Target, a roadblock/LC7 domain-containing protein from Flavobacteriaceae: MHPLLQISMIDLNKLKEETGANIVVIADKDGKIIDSINTEYSKNLALMGQAAFSMCNNLLNDISSSSLDQLIARSADNYFIVNKIKSDNLVLIASDNLSRFGLVLKYMNSINNKY

Starting binder, an antibody Fv: VH: QVQLQQSGAELARPGASVKLSCKASGYTSISDFSNWVKQRTGQGLEWIGEIHPLLGKIYYNEKFKGKATLTADKSSSTAYMQLSSLTSEDSAVYFCTRYNPIFKKGPPGFAYWGQGTLVTVSA VL: QAVVTQESALTTSPGETVTLTCRSSTGAITDTHSANWVQEKPDHLFTGLIGGNSNRSPGVPARFSGSLIGDKAALTITGAQTEDEAIYFCALFINNLYVFGGGTKLTVL

The predicted pose of the binder on its target:
């Protein structure tokens, strides 16, 4: 699947509405922003989220032959999720609304066919 | 209160290199990008580039690729910019500024600036 | 390469409302451009006022506000004061890079 087709199918406004996330961003494998809402606040999520994803992926590869498809980081009141999609682009969100976590995870899983 | 202290004025000959520094004191976020900006006399500002202090990721304005080299030392909270192969077009005041892209942490954007470093290139 | 355009100069009086604008050669300014407004006072005294189009830095007076108006980013000073006489720069985030405008000299008489 071409990266342009995957990008054109991801509606960031719908993603934000469905997840209630404070930050939504699509980035390339190096953390460069492809598309975002509130770009000023998305830049560090994209860069540091990609770096964390890459580090966790390398650890998983060292333990097994598996690659990382999804990174979830959660505290008592906040979480972020990083999904790798088929283009090797990343879909990243951050949210302070834990009551919707199950719905958000279901939605994030629906946009990534590498689970 | 955050303060950015830049190194002193530089007088250099064409073809030389200079290395400018910018030391942060007060408060420093590991996520604050160190940025450099050029201002020629009576002119506007040109963004040169930025460096992420934790990740070491560097973004340059294409105009300054090969001219400017950004580095940072986290242990001393100091950012550096080296200007190489100097010409008269490099004579300007150079500013460091910290960019904070993190929502809800610290002042947004280019809140804090250094005092500037004058670079003069003369034959 | 993108060009960011600002008024070169504006004049206002104490108590008046003045609006400075910032335009991109790439088209309408949106939330993705994350406009920043920076004030320069004499002897290279720079202060960041606004980030993310509208987010005021702590300690910046409430008379300063940022917004998007039509295709442009705007800095509005509601009830200008004599100490607001300065040069104001906008910066836009375009294609993962920052581009500064030429600056607007605001005179308060």

The site is a helical patch of Thr39, Glu40, Tyr41, Lys43, Asn44, Leu47, Met48 and Ala51, with loop residues Ile37 and Asn38 alongside. Binder residues carry H: or L: for the heavy or light chain and are numbered sequentially along each; target residues have no prefix.

Every complex here is a computer model, and every binding outcome is a prediction drawn from those models. Each mutant is compared with the template, the best design up to that point.

## Position 31 in CDR-L1

What does L:D31T do? Predicted binding is stronger, and this mutant becomes the template. L:Asp31 only grazes Thr39, whereas L:Thr31 hydrogen-bonds to the backbone of Ile37. The short, neutral side chain probably suits this loop edge better than a carboxylate.

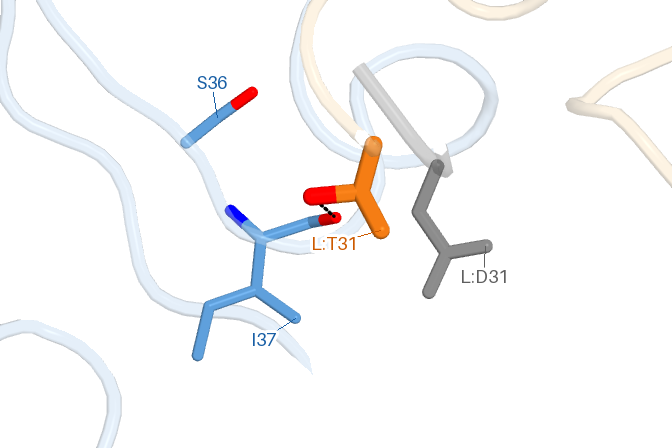
L:D31T near Ser36 and Ile37, with the old side chain in gray, the new one in orange and target residues in blue. Dashes in these pictures mark polar contacts in a single prediction; the description keeps to bonds found in a majority of the models.

## Proline and serine

How does H:I102P + L:T32S fare? It ranks far lower, and no reliable complex emerges. In the template, H:Ile102 of CDR-H3 brushes Glu40, Tyr41 and Asn44, while L:Thr32 makes a backbone hydrogen bond to Thr39. Proline could reshape its loop, but either mutation may be responsible.

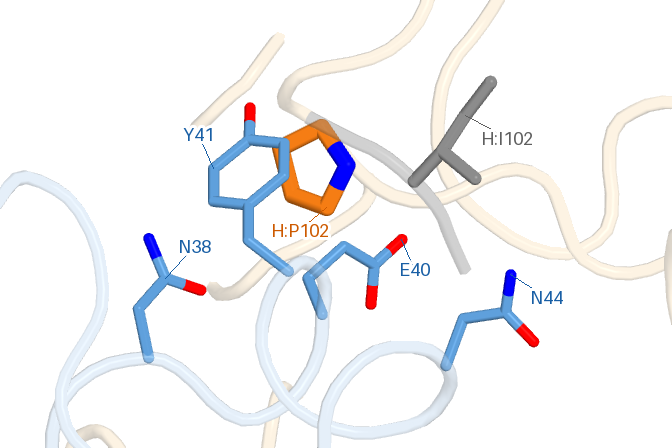
H:I102P overlaid on the template's pose, near Asn38, Glu40, Tyr41 and Asn44.

## Two phenylalanines and a glutamate

What about H:L55F + L:T32E + L:G51F? Predicted binding is much weaker, with no dependable pose. H:Leu55 in CDR-H2 normally rests on Leu47, Met48 and Ala51, L:Thr32 bonds to Thr39, and the framework residue L:Gly51 lies just within reach of Glu40. All three replacements are larger, so crowding is plausible.

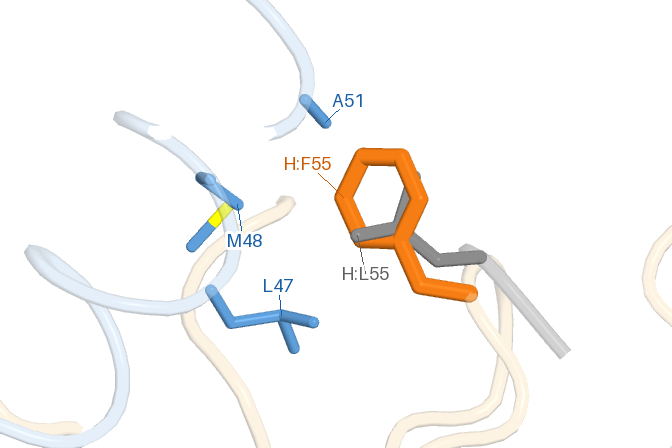
H:L55F with Leu47, Met48 and Ala51.

## Positions 55 and 51 again

Does H:L55Y + L:G51E behave differently? It too ranks far lower, and its placement is uncertain. Tyrosine brings another ring to the hydrophobic patch under H:Leu55, and glutamate would put a negative charge near Glu40. Since both positions change together again, neither can take the blame alone.

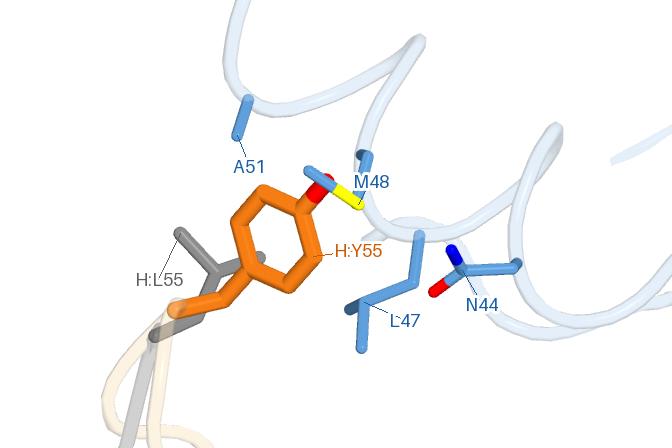
H:L55Y laid onto the template's pose, beside Asn44, Leu47, Met48 and Ala51.

## Two positions in CDR-H3

What happens with H:P101A + H:F103I? Predicted binding is about the same, so the template stays. H:Pro101 packs against Lys43 and Asn44, while alanine only skims the surface. Isoleucine keeps the contact H:Phe103 has with Tyr41 and adds Ile23. Elsewhere, H:Tyr59 leaves Lys32. The gains and losses may simply cancel.

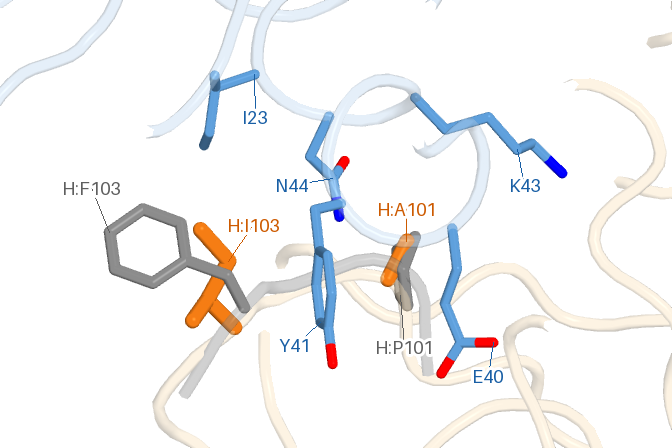
H:P101A + H:F103I with Ile23, Glu40, Tyr41, Lys43 and Asn44.

## Two tyrosines and a threonine

Where does H:S31Y + H:I58T + L:N96Y rank? Far higher, making it the new template. In CDR-H1, H:Ser31 hardly reaches Asn44, but H:Tyr31 forms a backbone hydrogen bond with it and lies against Met48, a flexible, nonpolar partner for a ring. In CDR-L3, L:Tyr96 retains the asparagine's bond to the Ile33 backbone and packs against Ile33 instead of Lys32. H:58 makes no steady contact either way.

Other contacts rearrange too: H:Asp32 meets Asn44, H:Leu54 meets Met48 and L:His33 bonds to Asn38, while the L:Thr31 bond to Ile37 is among those lost. Broader coverage of the helix is a likely explanation, though the credit belongs to the trio as a whole.

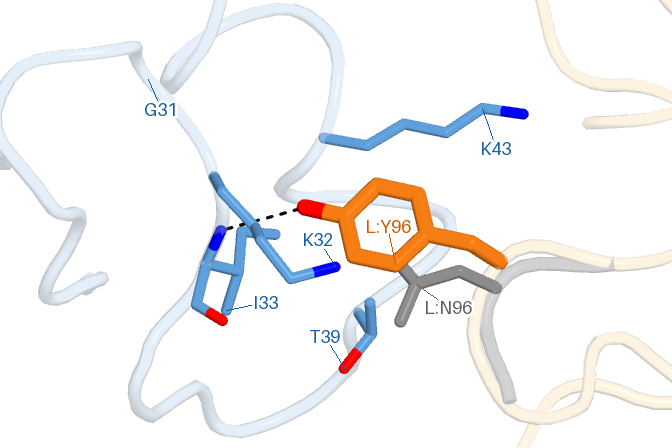
L:N96Y near Lys32, Ile33, Thr39 and Lys43, with the earlier binder laid onto the new pose.

## Position 36 in CDR-L1

How much difference does L:N36D make? Predicted binding is much weaker. L:Asn36 hydrogen-bonds to Glu40, and aspartate, though nearly identical in shape, replaces that donor with a like charge. Repulsion is the natural reading. H:Tyr99 picks up a bond to Glu40, but the new contacts with Asn44 and Met48 from H:Asp32 and H:Leu54 disappear.

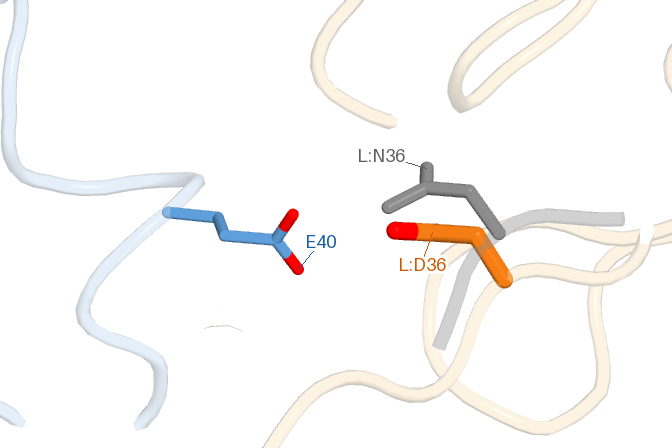
L:N36D beside Glu40.

## Glycine and methionine

What comes of H:T28G + L:Y96M? The pair ranks higher and takes over as the template. L:Met96 gives up the tyrosine's hold on Ile33 and packs against Lys43, whose long hydrocarbon stem can suit a flexible, nonpolar neighbor. H:28 has no steady target contact before or after, although glycine might help indirectly by changing the shape of CDR-H1.

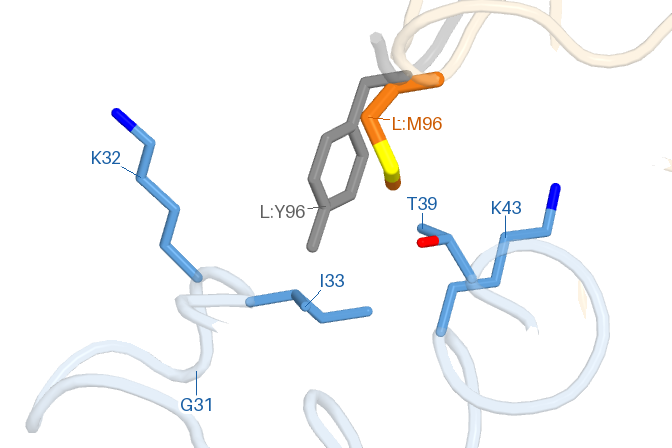
L:Y96M near Lys32, Ile33, Thr39 and Lys43.

## Position 108 in CDR-H3

What is the effect of H:P108S? Predicted binding is weaker. H:Pro108 sits against Glu40 and Tyr41, while serine holds no steady contact. The L:Asn36 bond to Glu40 and the H:Phe33 contact with Leu47 also go, suggesting that the rigid ring both supplies packing and helps seat the binder.

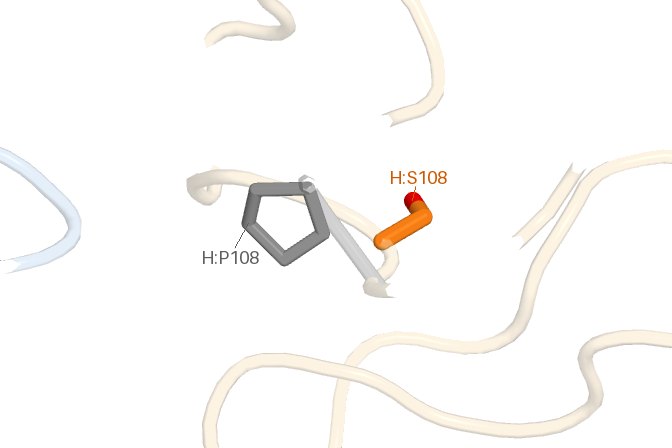
H:P108S, with the earlier binder laid onto the new pose and no target residue close enough to draw.

## Position 108 with CDR-L3

And H:P108S + L:F93Y + L:M96N? This mutant ranks far lower. Serine only grazes Glu40, and L:Tyr93 keeps the phenylalanine's contacts with Thr39 and Lys43 but loses Glu40. L:Asn96 trades packing on Lys43 for a backbone hydrogen bond to it and a contact with Lys32. Despite new CDR-H3 packing, Glu40 loses its bonds to L:Asn36 and L:Tyr98. The drop exceeds that of H:P108S alone, so the light-chain pair appears to add a cost.

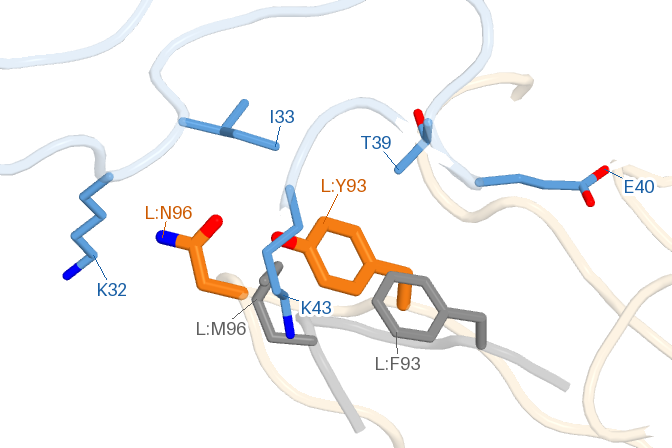
L:F93Y + L:M96N with Lys32, Ile33, Thr39, Glu40 and Lys43.

## Alanine and leucine

How does H:F33A + H:G106L compare? Predicted binding is far weaker, and the model finds no convincing arrangement. H:Phe33 in CDR-H1 covers Lys43 and Leu47, which alanine is probably too small to do. H:Gly106 makes a backbone hydrogen bond to Tyr41 that may depend on glycine's flexibility. Either change could matter.

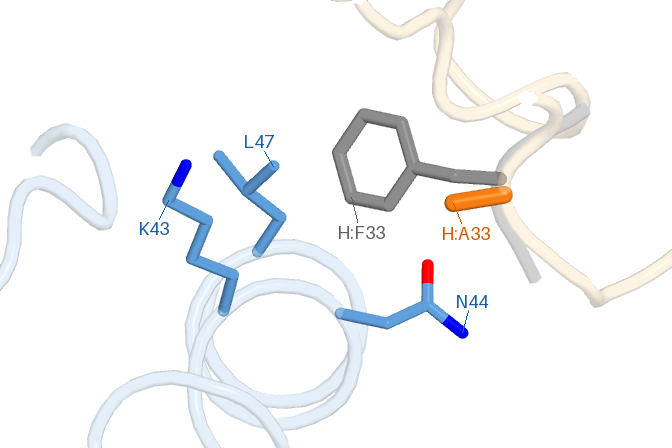
H:F33A with Lys43, Asn44 and Leu47.

## Position 103 in CDR-H3

What does H:F103E bring? It ranks lower. H:Phe103 has no steady contact in this template, whereas glutamate packs against Ile23, Thr39 and Tyr41 and hydrogen-bonds to Thr39. It also places a negative charge near Glu40. The pose shifts, bringing H:Tyr99 onto Glu40 but pulling H:Gly106 and H:Pro108 off their partners. Repulsion and displacement together may outweigh the new contacts.

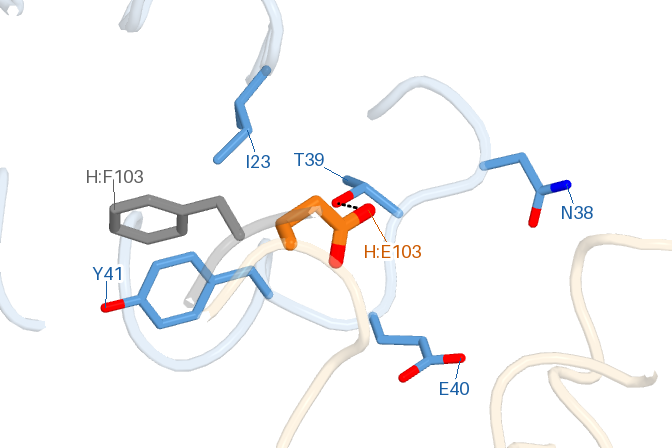
H:F103E with Ile23, Asn38, Thr39, Glu40 and Tyr41.

## Glutamine and serine

What about H:F103Q + L:F93S? Predicted binding is much weaker. H:Gln103 gains a hydrogen bond to Asn38 and packs against it and Tyr41. L:Ser93 only brushes Glu40, where the phenylalanine spans Thr39, Glu40 and Lys43. The pose shifts again and the same H:Gly106 and H:Pro108 contacts vanish, this time without added charge. Losing the ring at L:93 plausibly contributes, but its effect is not isolated.

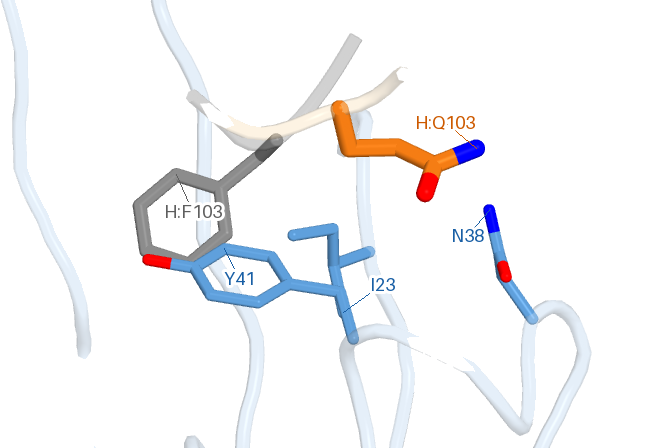
H:F103Q with Ile23, Asn38 and Tyr41.

## Tyrosine, alanine and arginine

Where does H:H52Y + H:P108A + L:S34R land? It ranks far lower, with no trustworthy pose. In the template, H:His52 bonds to Asn44 and packs against Leu47 and Met48, H:Pro108 rests on Glu40 and Tyr41, and L:Ser34 bonds to Glu40. Arginine complements that glutamate in charge but may not fit in a serine's place. With three contacts disturbed, the cause stays open.

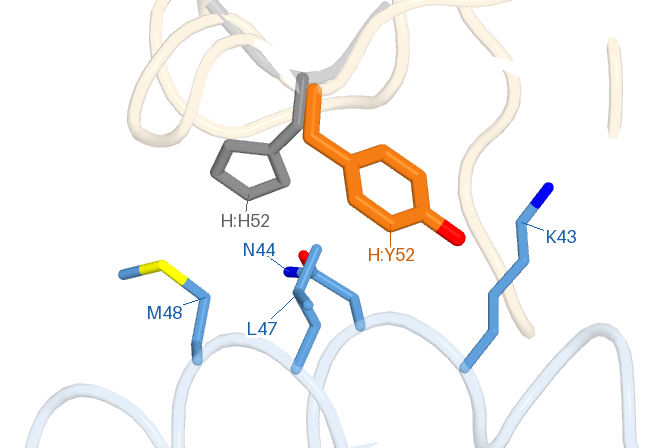
H:H52Y overlaid on the template's pose, near Lys43, Asn44, Leu47 and Met48.

## What this target wants

The best design is the template reached with H:T28G + L:Y96M: VH: QVQLQQSGAELARPGASVKLSCKASGYGSIYDFSNWVKQRTGQGLEWIGEIHPLLGKTYYNEKFKGKATLTADKSSSTAYMQLSSLTSEDSAVYFCTRYNPIFKKGPPGFAYWGQGTLVTVSA VL: QAVVTQESALTTSPGETVTLTCRSSTGAITTTHSANWVQEKPDHLFTGLIGGNSNRSPGVPARFSGSLIGDKAALTITGAQTEDEAIYFCALFINMLYVFGGGTKLTVL

Relative to the start, it carries H:T28G + H:S31Y + H:I58T + L:D31T + L:N96M. It ranks far higher, and its interface is modeled with confidence.

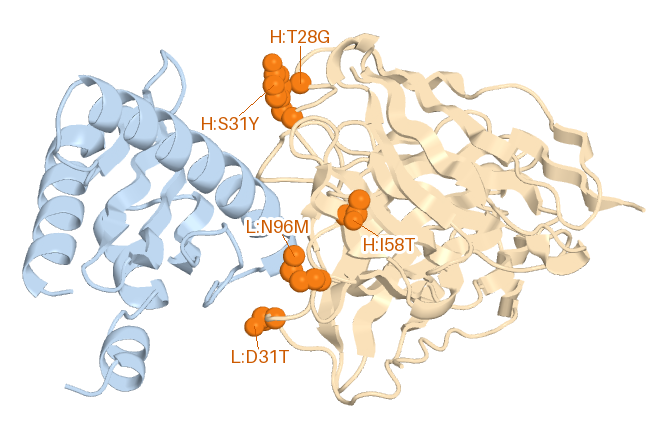
The final complex, with the target in pale blue, the binder in pale orange and side chains that differ from the start as orange spheres.

The predictions favor neutral hydrogen-bond donors around Glu40, supplied by L:Ser34, L:Asn36 and L:Tyr98, with L:Phe93 and H:Pro108 packed alongside. Tyr41 takes backbone hydrogen bonds from H:Gly106 and L:Gly52. Lys43 pairs its charge with H:Glu50 and has nonpolar neighbors in H:Phe33, L:Phe93 and L:Met96.

Farther along the helix, H:Tyr31 and H:His52 bond to Asn44. The patch of Leu47, Met48 and Ala51 favors hydrophobic cover, provided by those two rings, H:Phe33, H:Leu54 and H:Leu55. At the loop edge, threonine is preferred to aspartate at L:31.

The clearest things to avoid are negative charge near Glu40 and serine in place of H:Pro108. Larger residues at H:52, H:55, L:34 and L:51, or smaller ones at H:33 and L:93, also look risky, though they appear only in combination with other mutations.